# Reading a nanobody interface on a MIF4G domain protein

The starting design was a 115-residue nanobody, modelled against a helical surface of a MIF4G domain-containing protein from Owenia fusiformis.

Target: MTKGRQFELTLSEIDLESYIPEAQPYILQALEDPKSVGRVILIEVANTIVNRAWEDKGYNGTAAKICSQICEKEFQAEKHDVIPTYAFRNGLIHQLTLLYDDREEMRATNIDYWVSFVQFQAGLFDLVKDSTGSGLTTITNILYDCLEDLAKPPCIHNSKEAVALWTILTSIGYNLSKDSPQRMQKLMVILRESFLSQKTNTKTRDILLNIIELNAGGWKMSSALESYYFNIIAL

Starting nanobody: QVQLVESGGGLVQAGGSLRLSCAASGFSSRFYILYWYRQAPGKEREWVAAIVSIDGSTEYADSVKGRFTISRDNAKNTVYLQMNSLKPEDTAVYYCYVRRFREYWGQGTQVTVSA

In silico complex, binder last:
């Protein structure tokens, strides 16, 4: 009770009608009782949600909430099993791994797909926790791998990707640093290298400087700094 | 260059058997789920079977349960569809299918089951 996630999913928010009809009853069943769905079908549910998350930028937050609820129900149903399977959670992680391997093709096809994929993983880090309240290690590692890719050429030279990096880190940078301090230290090295590069344009240099300063200051954003950087991003 | 190549189709009498193969190449020798689909003349493509690469879990369409078996050889990055007790209704072009970021379809292999 004292540590529960505070979100509610409505049928309207889930937007079930945008999924193919064959998937709709299984998505609902997985949200209620994932153990009852069957292993292969549960993994298909994970793939369907993940695919919508990267295809539809406006949905990636909802997709993360759905995954969080299914993972929680799955954990509660299996935590006392002698050999738990966690089919949904493991299927989700495996799909993220495969999509990460395809990231360059994803980016080349549509940068918004790649950006939405990283934003979805940031949502998963925020909402899918282990028993200690920490992000799942594999999700956290894939997210850091994505953030490192965003922080260096060619991604850092693209304004959508630089803004996505800024948005993600201003939102979850504190928790990322607490969860994985050594990974954050590595990311900061990459950011400083990109900041110092002569190829980095002025807008991107300002974004990188803000992130570096936020990390040094413990991830606290003043209202004045927030307003300043929103003006840079809007341009 | 991701490629899926089916083989093993042919003409067989009802009650007979065939084994189809799907060789996958061009990605890090891994797929997550590989599907078999089939398409009879004048009909929509329909799902037949699936196999999950990480644990070998399988699922079958009701029309083929107990007659078809999907299996894999990870060393060769090949998935098989063993089709037993074939019926004329099983006559179709059979496709293997994988989706990661992109959808990948094989070229198809014809299976014809004579009465």

Numbering runs sequentially along each chain, without an antibody scheme. CDR1 lay across target I43, E44 and H94, CDR2 met target R39 and V40, and CDR3 reached target W54, E55 and the stretch from L98 to Y113.

All structures and effects here were computed with a structure prediction model, not measured. Each round made swaps in the best nanobody so far, called the reference.

## CDR1 and CDR2 near target R39, E44 and H94

Round 1 paired F31M in CDR1 with D55W in CDR2. F31 had grazed target H94, and D55 had formed a salt bridge with target R39. Predicted binding trailed the reference by a wide margin, and the model could not place the variant reliably. Tryptophan cannot supply the lost charge, though either swap could have been responsible.

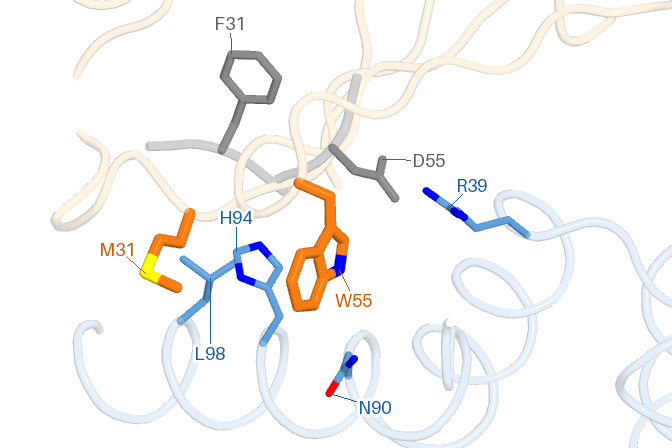
D55W and F31M near R39, N90, H94 and L98, with old side chains gray, new ones orange and target residues blue. Throughout, dashed lines are the polar contacts of just the one model drawn; the text follows the consensus of the predictions, so the two can differ.

Round 2 tried F31W and Y35T in CDR1, where F31 brushed target H94 and Y35 packed against and hydrogen-bonded to target E44. The pair was predicted to be beneficial and became the reference. W31 found no stable partner, T35 only skimmed E44, and binder Y32 lost its hydrogen bond to target G91. Binder E59 and R99 gained packing on target I41 and N51, respectively, so a shift in seating may explain the gain.

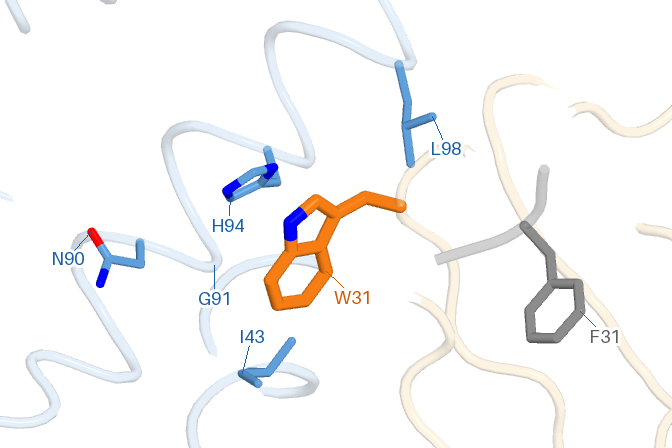
F31W near target I43, G91, H94 and L98, with the old binder laid onto the new pose.

## CDR3 and the flanking loops

Round 3 combined D55S with F101G. D55 had paired with target R39, while CDR3's F101 had nestled among target W54, D102, E105, M106, T109 and Y113. The variant was expected to bind far worse, and no dependable pose emerged. Glycine removes the whole ring and loosens the backbone, a plausible cause, although the D55 charge went too.

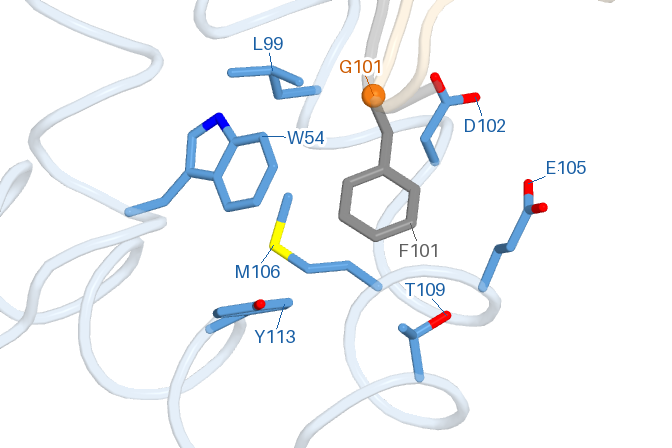
F101G near target W54, M106 and Y113, with the variant laid onto the earlier design's pose.

Round 4 made R30H in CDR1 and R99N in CDR3. R30 had been salt-bridged to target D101, and R99 to target E55 while resting on N51. Modelled binding fell far below the reference, with the placement uncertain. Both replacements are shorter and largely uncharged, so losing the ion pairs may have been costly.

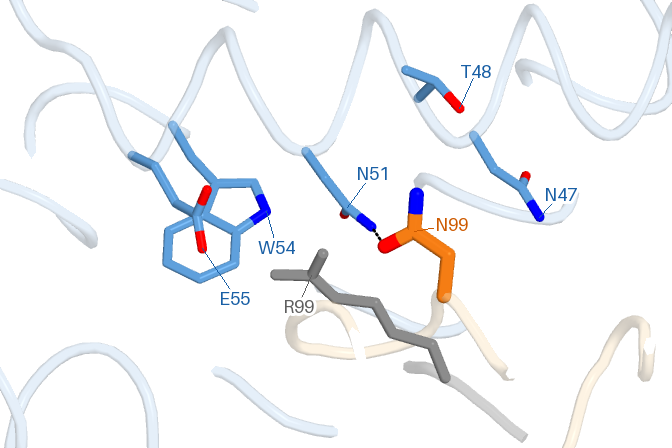
R99N near target N51, W54 and E55.

Round 5 tested R100H and F101M. R100 had lain against target L98 and D102, forming a salt bridge with the latter, and F101 had filled the site between target W54 and M106. The predicted effect was severely harmful, again without a trustworthy pose. Histidine lacks arginine's reach and methionine lacks a flat ring, and either might matter.

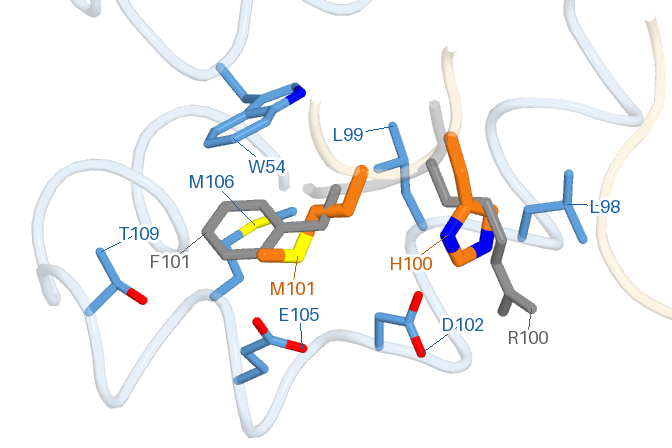
F101M and R100H near target W54, L98, D102 and M106.

Round 6 brought W31F and F101Y. W31 had no lasting contact, whereas F101 touched target Y113 and its neighbours. The variant was expected to bind much worse. F31 packed on target H94 and L98, but binder R30 lost its bridge to target D101. Y101 hydrogen-bonded to target T109 and no longer reached Y113. Its hydroxyl may fit poorly, though undoing F31W could also have hurt.

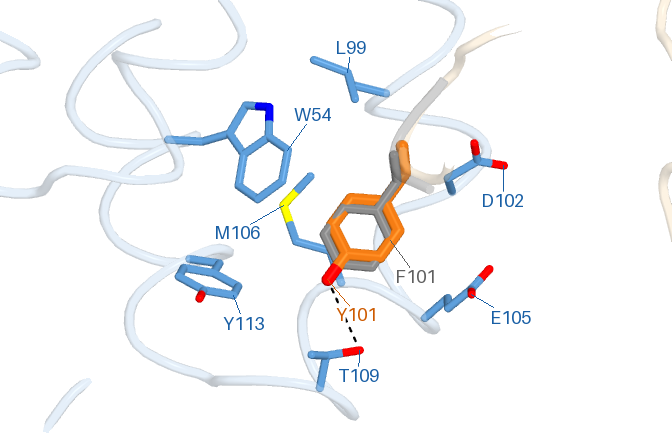
F101Y near target W54, T109 and Y113.

Round 7 introduced R99K and R102K in CDR3, replacing arginines salt-bridged to target E55 and E105, respectively. Predicted binding lagged far behind the reference. K102 kept its bridge, while K99 stayed on target N51 but lost E55. Charge alone apparently was not enough, perhaps because lysine lacks arginine's broad hydrogen-bonding head.

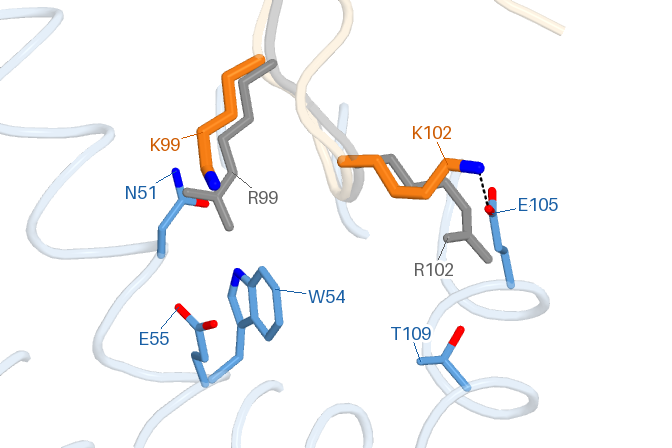
R99K and R102K near target N51, E55 and E105.

Round 8 joined R100N to F101Y, changing the residues that had gripped target L98 and D102 and the site beside target W54. The computed effect was strongly harmful, and the pose was unresolved. Since Y101 had still docked in round 6, losing R100's reach and charge may have added to the damage.

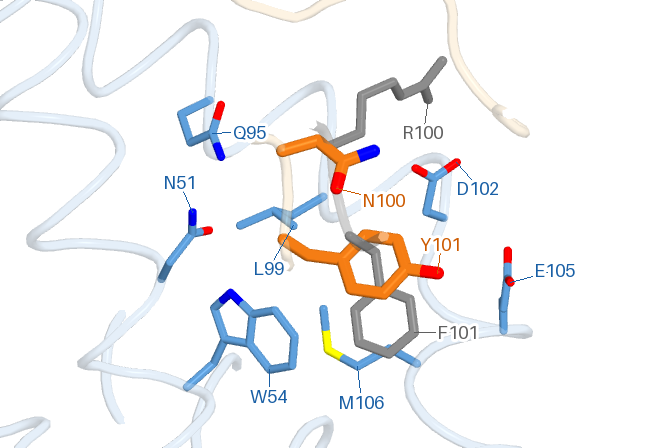
F101Y and R100N near target W54, D102 and M106.

## Around target N47, H94 and E44

Round 9 paired Y32N in CDR1 with G56D in CDR2. Y32 had leaned on target L98, and G56 had no regular partner. The variant was predicted to bind better and became the reference. N32 hydrogen-bonded to target N47, Q95 and the G91 backbone, and packed on H94. Binder S53 and the W31 backbone also bonded to H94, although the packing gained in round 2 disappeared. D56 made no consistent contact, so a small amide suiting this polar patch is the likelier explanation, but it was not isolated.

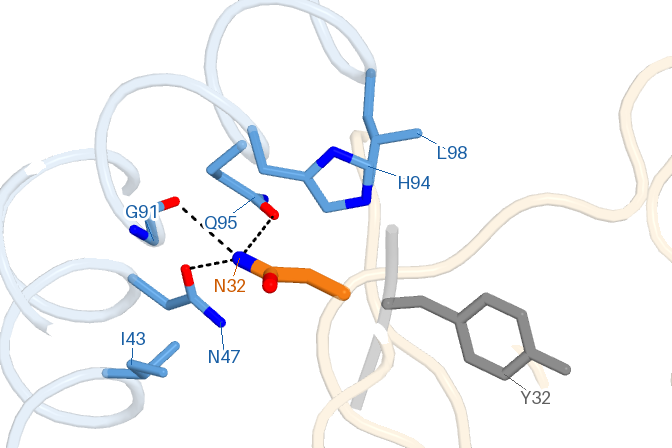
Y32N near target N47, G91, H94 and Q95.

Round 10 tried I33V in CDR1 and Y104N in CDR3. I33 had rested on target I43 and E44, and Y104 had grazed target E105. Modelled binding resembled the reference, which was retained. V33 kept only E44 and N104 sat free of the target, suggesting that the lost contacts contributed little.

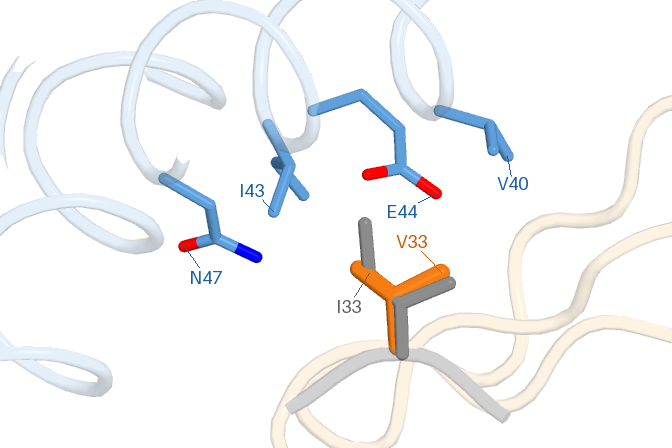
I33V near target I43 and E44.

Round 11 made S28N and T35W in CDR1. S28 had no settled contact, and T35 hardly reached target E44. The pair was predicted to help and became the reference. N28 hydrogen-bonded to target D101 and W35 packed on E44. Both larger side chains plausibly closed gaps, so neither gets sole credit.

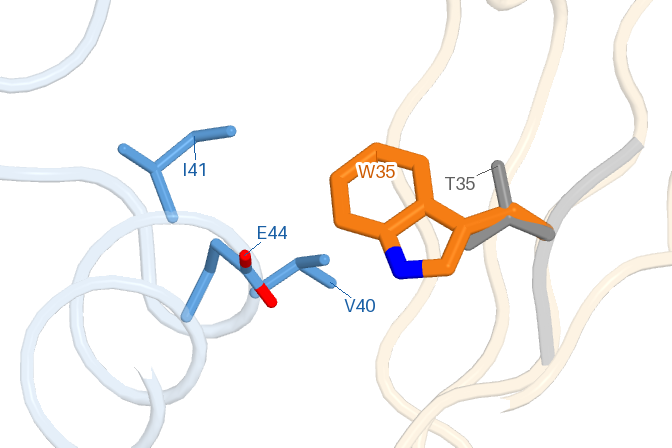
T35W near target V40, I41 and E44.

## Across the three loops

Round 12 combined N32Y with F101Y. N32 had bonded to target N47, G91 and Q95, and F101 had occupied its site by target W54. The variant was expected to bind far worse. Y32 made no stable contact, Y101 again traded target Y113 for a hydrogen bond to T109, and binder N28 and R30 both released target D101. New packing by binder W31 on target H94 and L98 apparently could not compensate.

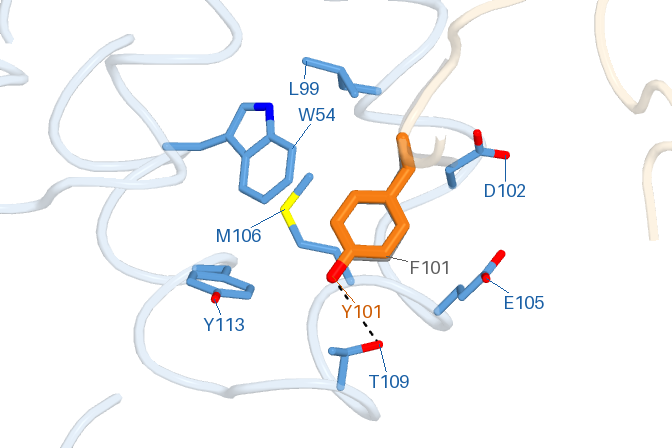
F101Y beside target M106, T109 and Y113.

Round 13 tested V52I in CDR2 and R99N. V52 had packed on target V40 and I43, while R99 by now only skimmed target N51, W54 and Q95. Predicted binding trailed the reference. I52 kept the same partners, and N99 bonded to Q95 through its backbone. The contacts do not explain the drop.

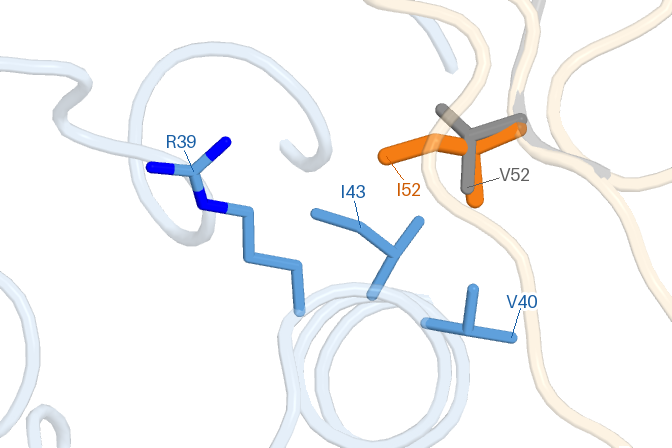
V52I near target R39, V40 and I43.

Round 14 brought N28R and W31Y. N28 had hydrogen-bonded to target D101, and W31's backbone to target H94. The predicted effect was inconsequential, so the reference stayed. R28 packed on D101 and bonded to its backbone but sat near the like charge of binder R103, while Y31 merely brushed target H94 and L98. Gains and losses may have cancelled.

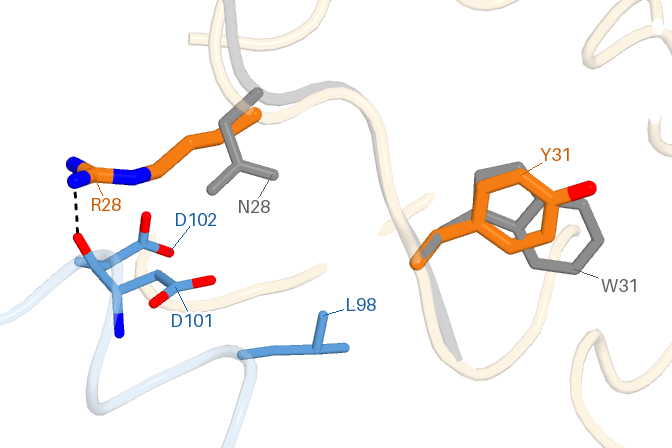
N28R and W31Y near target L98, D101 and D102.

Round 15 paired N32I with D55E. N32 had held its polar network around target N47 and Q95, and D55 now scarcely met target R39. The variant was expected to bind about equally and was not adopted. I32 packed on target I43, G91, H94 and L98, and binder E55 formed a salt bridge with R39. These may have offset the lost hydrogen bonds, including those to H94.

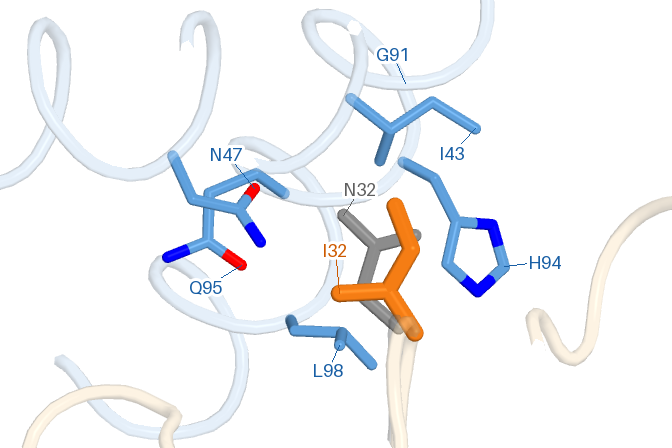
N32I near target I43, G91, H94 and L98.

## What this target wants

The best design came from round 11 and carried S28N, F31W, Y32N, Y35W and G56D. It had a confidently modelled interface and was predicted to bind far better than the start.

Final nanobody: QVQLVESGGGLVQAGGSLRLSCAASGFNSRWNILWWYRQAPGKEREWVAAIVSIDDSTEYADSVKGRFTISRDNAKNTVYLQMNSLKPEDTAVYYCYVRRFREYWGQGTQVTVSA

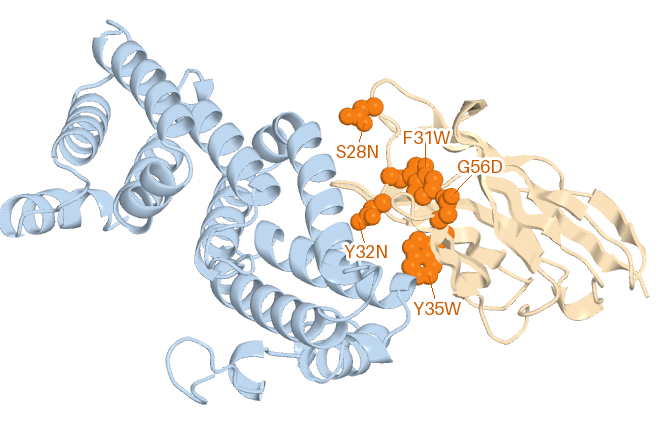
The final complex, with the target pale blue, the binder pale orange and side chains that differ from the start as orange spheres.

The predictions favor an intact CDR3, with F101 among target W54, M106 and Y113, flanked by R100 and R102 pairing with target D102 and E105. Every variant that altered binder positions 99 to 102 fared worse, even with conservative replacements, although each carried a second swap.

In CDR1, they favor R30 and a hydrogen-bond donor at 28 facing target D101, and W35 against target E44. Position 32 appeared to suit something smaller than tyrosine, either asparagine for hydrogen bonds or isoleucine for packing. In CDR2, they support keeping V52 on target V40 and I43, S53 and I54 by target H94, and an acid at 55 near target R39.

The changes to avoid, on these predictions, are replacing F101, even with tyrosine, and giving up the arginines that face the target's acidic residues.